Target, gluconokinase: MSSRAVTWIVVMGVSGCGKSRVGALIAQKLRLPLIEGDEFHPEGNRARMKSGIALTDADRAGWLTGLGAQLQSRPGGAVLTCSALKASYRDRLRAAAPGLRFAWLALDAASAQARVGQRAEHFFPAGLVATQFEALEPPQSEPGVLRLDALLAPELLADSVVHWLAGAGVDEITRQ

Starting binder, a 75-residue minibinder: MSRKLRLHFAYQRILGKVDAAEHRFFKASVRVVRRLKAEGDGEGLRRFRRAANRVLLEFAEIRRSLREAFLRLIS

Backbone model:
Amino acid sequence: MSSRAVTWIVVMGVSGCGKSRVGALIAQKLRLPLIEGDEFHPEGNRARMKSGIALTDADRAGWLTGLGAQLQSRPGGAVLTCSALKASYRDRLRAAAPGLRFAWLALDAASAQARVGQRAEHFFPAGLVATQFEALEPPQSEPGVLRLDALLAPELLADSVVHWLAGAGVDEITRQ
Amino acid sequence: MSRKLRLHFAYQRILGKVDAAEHRFFKASVRVVRRLKAEGDGEGLRRFRRAANRVLLEFAEIRRSLREAFLRLIS
Repeated sequence: MSSRAVTWIVVMGVSGCGKSRVGALIAQKLRLPLIEGDEFHPEGNRARMKSGIALTDADRAGWLTGLGAQLQSRPGGAVLTCSALKASYRDRLRAAAPGLRFAWLALDAASAQARVGQRAEHFFPAGLVATQFEALEPPQSEPGVLRLDALLAPELLADSVVHWLAGAGVDEITRQ
Repeated sequence: MSRKLRLHFAYQRILGKVDAAEHRFFKASVRVVRRLKAEGDGEGLRRFRRAANRVLLEFAEIRRSLREAFLRLIS
């Protein structure tokens, strides 16, 4: 009966880019479950974050494995929110969910700074914004990624993702 | 694909080039900040951060202008 491709999609980006809002809209439009990735950190990670200790790539490996399992538990498809800032993180998720695509809500440094309430008079963003932009490996040259301007209206962003998910399948068929 | 969607994806490609330029600037700026901190040059650090912040705001202004033009084209 179902030979249709599974729709697994990650909404990614830095803190403040709107992942939850846009993710919820996409999930509603596609009638898919929404998985909020931050809710799935293992207890050890939560303890480190609570203590102000930065997570390492090793600390994130368990979390990403868990998110992969969440996608696999949804064989009909799902929308996952996850910062997914490094290519290695995205590749780990891709390995767990073949055909996984990413919608990158791209947010510029000045806009990210404003959304976390820091004033422009602070010399160079410190703390969260600087850490995330240092970690970010922009994904736009990777397969299965749609770059979106996070400052557009969330409905427009969600509609564009939904159209891209449908069109990408059609485009691949017609490219033969 | 509709005209609106073609314009939207072209807009996103242009912004991707702006993203790449800003990202390169940001990474280079972090290296300068680290050097000034290691040298204990507090005034140089304050001056550089102010200048770097102005450049990041110019990237935001470029994006704002492009976004406004795009929204007008699809209205």

The binder's two helices lie across a site made of a target strand (L146 to D149), helices bearing E134, S160 and H163, and loops bearing F124 and L152. All structures and outcomes here come from calculation, and none has been measured in the laboratory. Each mutant is made from and compared with the current lead, which at first is the starting binder.

## Mutant 1: R67H

Problem: Binder R67, in helix 2, forms a salt bridge with target D149 and rests against L151 and L152. What does histidine do here?

Solution: Computed binding drops sharply. The binder cannot be placed with confidence, so its new contacts are unknown. Histidine, shorter and mostly uncharged, probably cannot maintain the salt bridge.

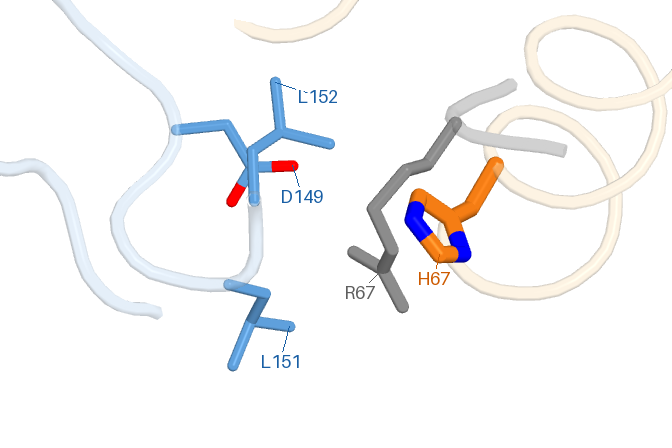
R67H beside target D149, L151 and L152, with the old side chain gray, the new one orange and target residues blue. Dashes in these pictures mark polar contacts in a single prediction; some don't hold up in repeat predictions, and the text doesn't count them.

## Mutant 2: K27G

Problem: In binder helix 1, K27 hydrogen-bonds to the backbone of target E134. How does glycine compare?

Solution: The calculation disfavors it and yields no reliable arrangement of the complex. Glycine has no side chain to make that bond and may also loosen the helix.

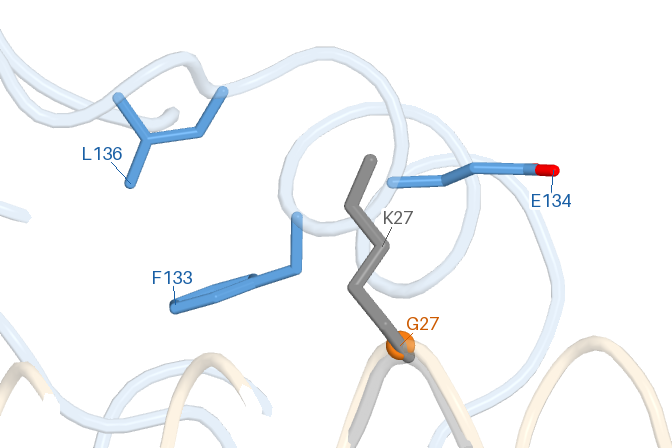
K27G with target F133, E134 and L136.

## Mutant 3: L57K

Problem: Binder L57, in helix 2, only grazes target A110. What follows from substituting lysine?

Solution: Predicted binding holds steady. K57 has no lasting target contact, suggesting a peripheral position. Binder R49 gains a hydrogen bond to the target F124 backbone, without evident benefit.

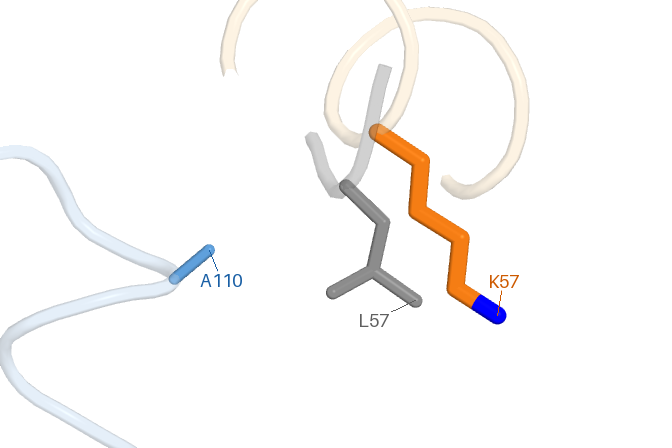
L57K near target A110.

## Mutant 4: R34K

Problem: R34, in binder helix 1, makes a salt bridge with target E134. What happens with lysine?

Solution: The calculation rates the two about equally. The bridge disappears, as does binder V30's contact with target F124, so neither seems essential.

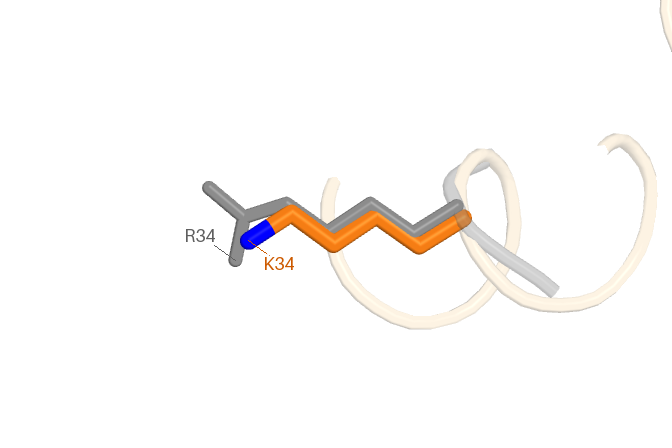
R34K, with the old binder overlaid on the new pose and no target residue close enough to draw.

## Mutant 5: R67K

Problem: Binder R67 pairs with target D149 and touches L151 and L152. How does lysine fare there?

Solution: It is strongly disfavored by the calculation, and no trustworthy placement emerges. Since lysine keeps the charge, this result and R67H suggest that arginine's reach and flat, hydrogen-bonding guanidinium group matter.

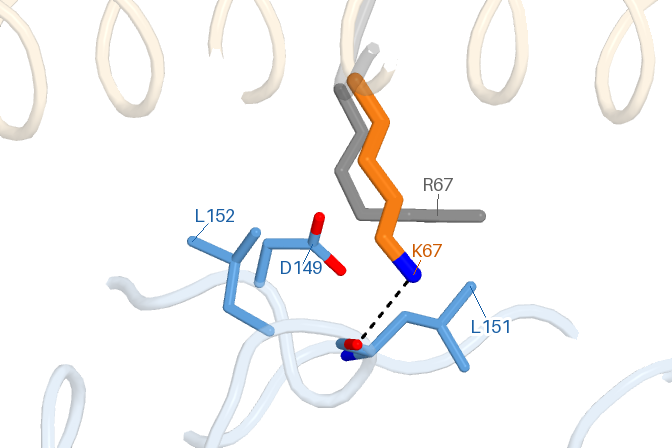
R67K with target D149, L151 and L152.

## Mutant 6: A38E

Problem: Binder A38, in helix 1, has no persistent target contact. What is the effect of glutamate?

Solution: It is expected neither to help nor to hurt. E38 also stays clear of the target, probably leaving its charge in solvent.

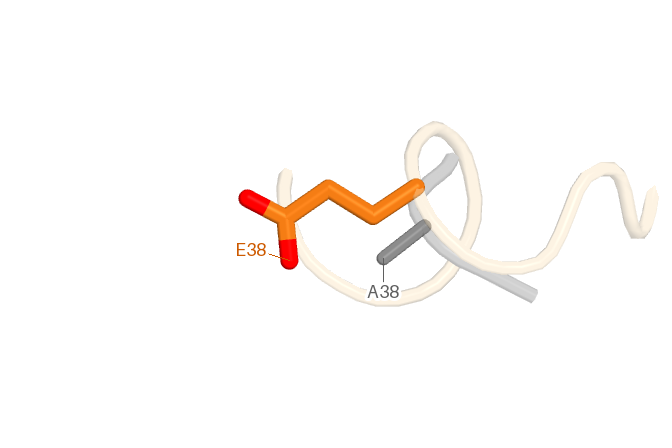
A38E, with no target residue near enough to show.

## Mutant 7: A21K

Problem: A21, also in binder helix 1, lacks a regular target partner. What does lysine change?

Solution: Computed binding stays about level. K21 finds no partner either, which likely explains the tolerance, although binder R49 stops packing against target F124.

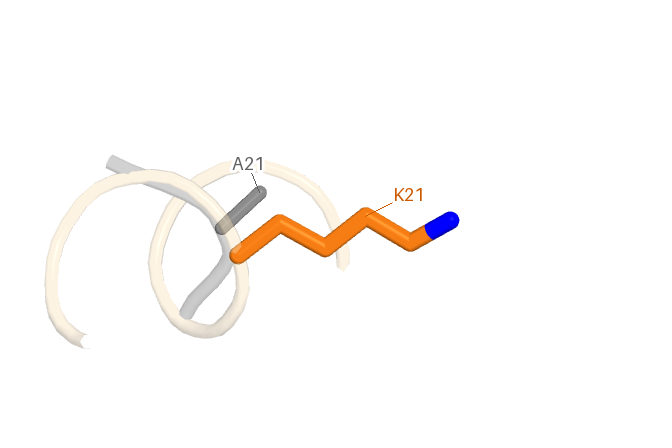
A21K, with no target residue within drawing range.

## Mutant 8: H8Y

Problem: Binder H8, in helix 1, hydrogen-bonds to target S160. How does tyrosine's ring compare?

Solution: Tyrosine is expected to hurt. It lies against target L148, L152 and S160 but loses the hydrogen bond, and binder V30 loses contact with target F124. The added packing apparently cannot replace the polar interaction.

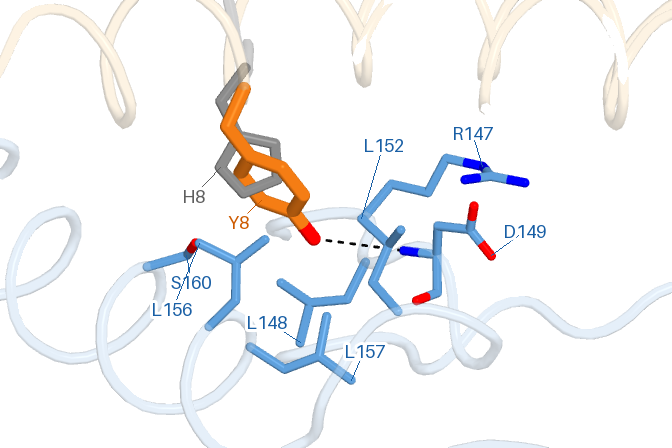
H8Y among target residues including L148, L152 and S160.

## Mutant 9: Q12E

Problem: Binder Q12, in helix 1, lies along target R147, L148 and D149, hydrogen-bonding to R147 and the D149 backbone. What does glutamate do?

Solution: Computed binding goes up greatly, and this mutant becomes the current lead. E12 keeps the packing and backbone bond while forming a salt bridge with R147. Adding a complementary charge with almost no change in shape is the likely reason.

Elsewhere, binder K4 and F9 gain contacts with target L156 and W164, respectively. Binder L15 parts from target D149, and binder V30 and R34 from target E134.

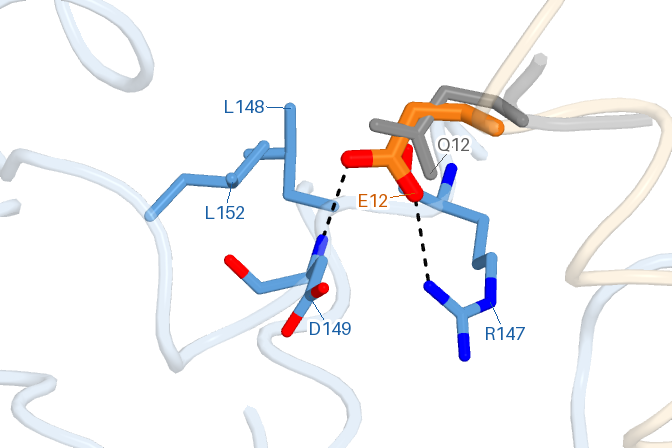
Q12E with target R147, L148, D149 and L152.

## Mutant 10: F26D

Problem: In the current lead, F26 of helix 1 sits against target F124 and E134. What if it becomes aspartate?

Solution: The calculation shows no clear preference. D26 makes no steady target contact, while binder L15 regains target D149. The contacts do not explain why losing the ring costs so little.

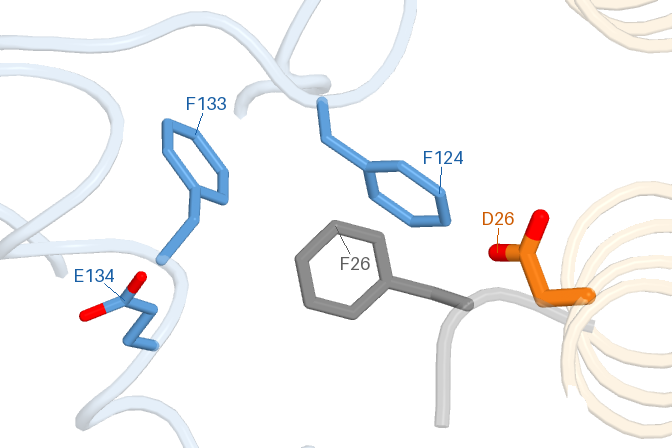
F26D with target F124, F133 and E134.

## Mutant 11: N53W

Problem: Binder N53, in helix 2, lightly brushes target A120, F123 and F124. How does tryptophan fare?

Solution: It is favored by the calculation and joins Q12E in the current lead. W53 packs against target A110 and Q113 in a helix and H122, F123, F124 and P125 in a loop. Its broad ring probably fills space that asparagine leaves open. Binder R34 recovers its bridge to target E134, while binder H8 and F9 lose target L156 and W164, respectively.

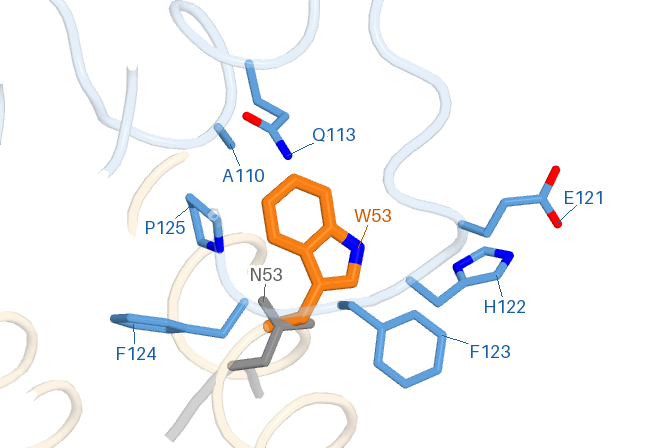
N53W with target A110, Q113 and E121 through P125.

## Mutant 12: L5V

Problem: L5, in binder helix 1, touches target S160 and H163. What comes of shortening it to valine?

Solution: Predicted binding is essentially unchanged. V5 retains only H163, which may suffice. Binder F9 loses target H163, and binder L71 picks up target L152.

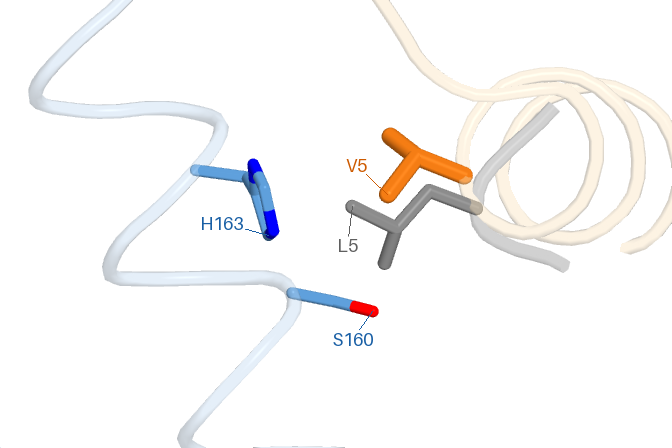
L5V beside target S160 and H163.

## Mutant 13: R46D

Problem: Binder R46, in helix 2, makes glancing contact with target F123. What does reversing its charge do?

Solution: The computed effect is negligible. D46 has no stable target contact, and neither charge appears to matter here.

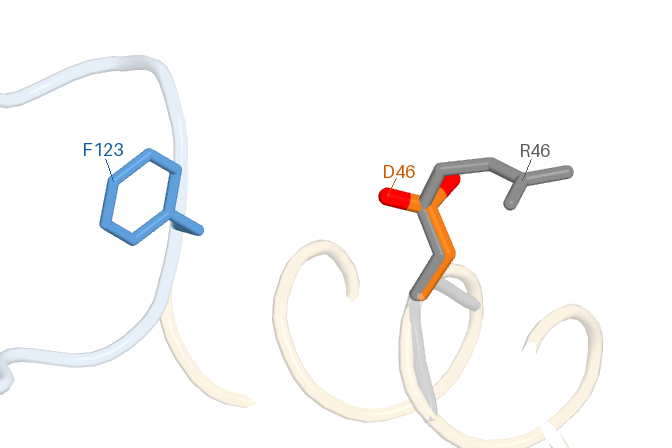
R46D near target F123.

## Mutant 14: L56W

Problem: Binder L56, in helix 2, nestles against target F124 and P125. How does tryptophan compare?

Solution: Computed binding goes down. W56 keeps both contacts and adds target A109, and binder H8 regains target L156. However, binder R49 loses its hydrogen bond to the target F124 backbone, and binder W53 loses target Q113. A second large ring may crowd its neighbors.

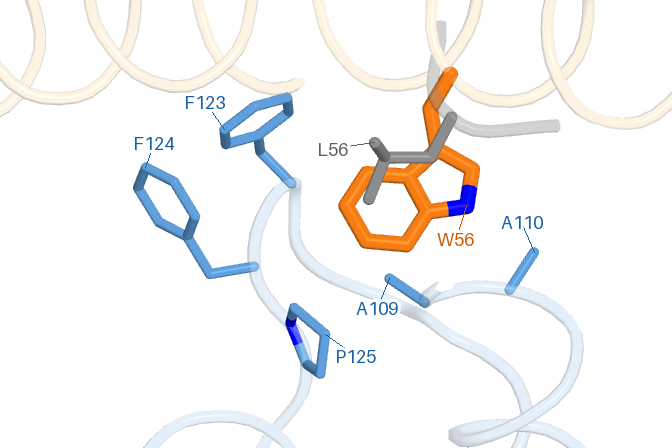
L56W with target A109, A110 and F123 through P125.

## Mutant 15: G16L

Problem: The backbone of binder G16, in helix 1, hydrogen-bonds to target Q140. What happens with leucine?

Solution: The substitution is about neutral in the calculation. L16 trades that bond for packing against target Q140 and R147, perhaps an even exchange. Binder V30 and L71 also gain contacts with target E134 and L152, respectively.

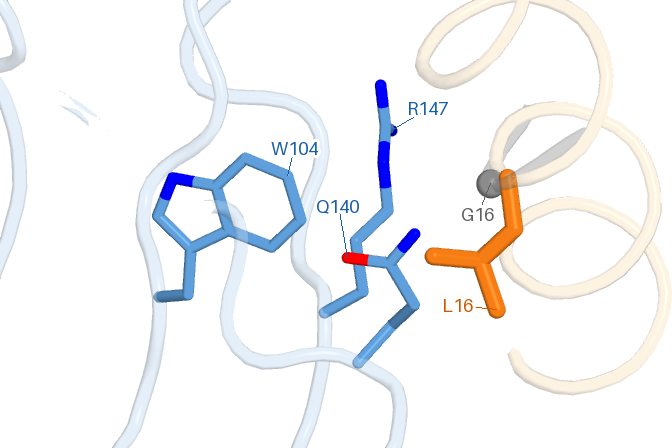
G16L with target W104, Q140 and R147.

## Mutant 16: W53L

Problem: Binder W53 contacts target A110, Q113 and H122 through P125. What does leucine do in its place?

Solution: The calculation disfavors leucine. L53 merely skims target A120 and F124. Together with N53W, this suggests that the position rewards a large ring more than hydrophobicity alone.

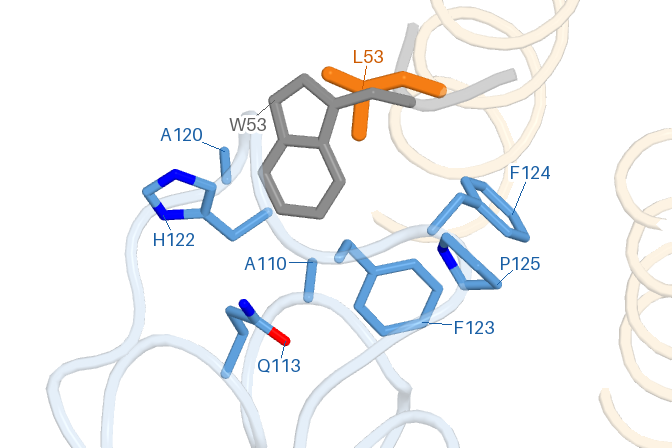
W53L with target A110, Q113, A120 and H122 through P125.

## What the target wants

The best design carries Q12E and N53W and is predicted to bind far better than the start, with a confidently modelled interface.

Final binder: MSRKLRLHFAYERILGKVDAAEHRFFKASVRVVRRLKAEGDGEGLRRFRRAAWRVLLEFAEIRRSLREAFLRLIS

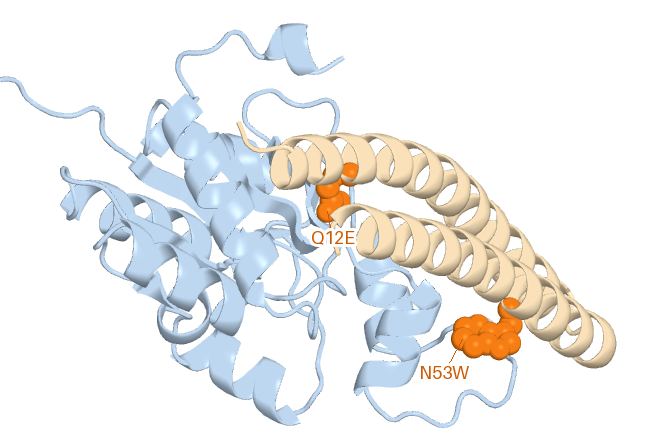
The final complex, with the target pale blue, the binder pale orange and the Q12E and N53W side chains as orange spheres.

At the target strand, the predictions favor complementary charges: glutamate at binder position 12 for target R147, and arginine at 67 for target D149. Against the target's F124 loop, they favor tryptophan at binder position 53 beside the smaller leucine at 56. They also favor keeping binder H8 and K27, which hydrogen-bond to target S160 and the E134 backbone.

The binder substitutions predicted to be worth avoiding are histidine or lysine at 67, glycine at 27, tyrosine at 8, tryptophan at 56, and leucine or a return to asparagine at 53. Positions 5, 16, 21, 26, 34, 38, 46 and 57 each tolerate the one substitution tried, although F26 is tested only before W53 is present and packs more broadly in the final design.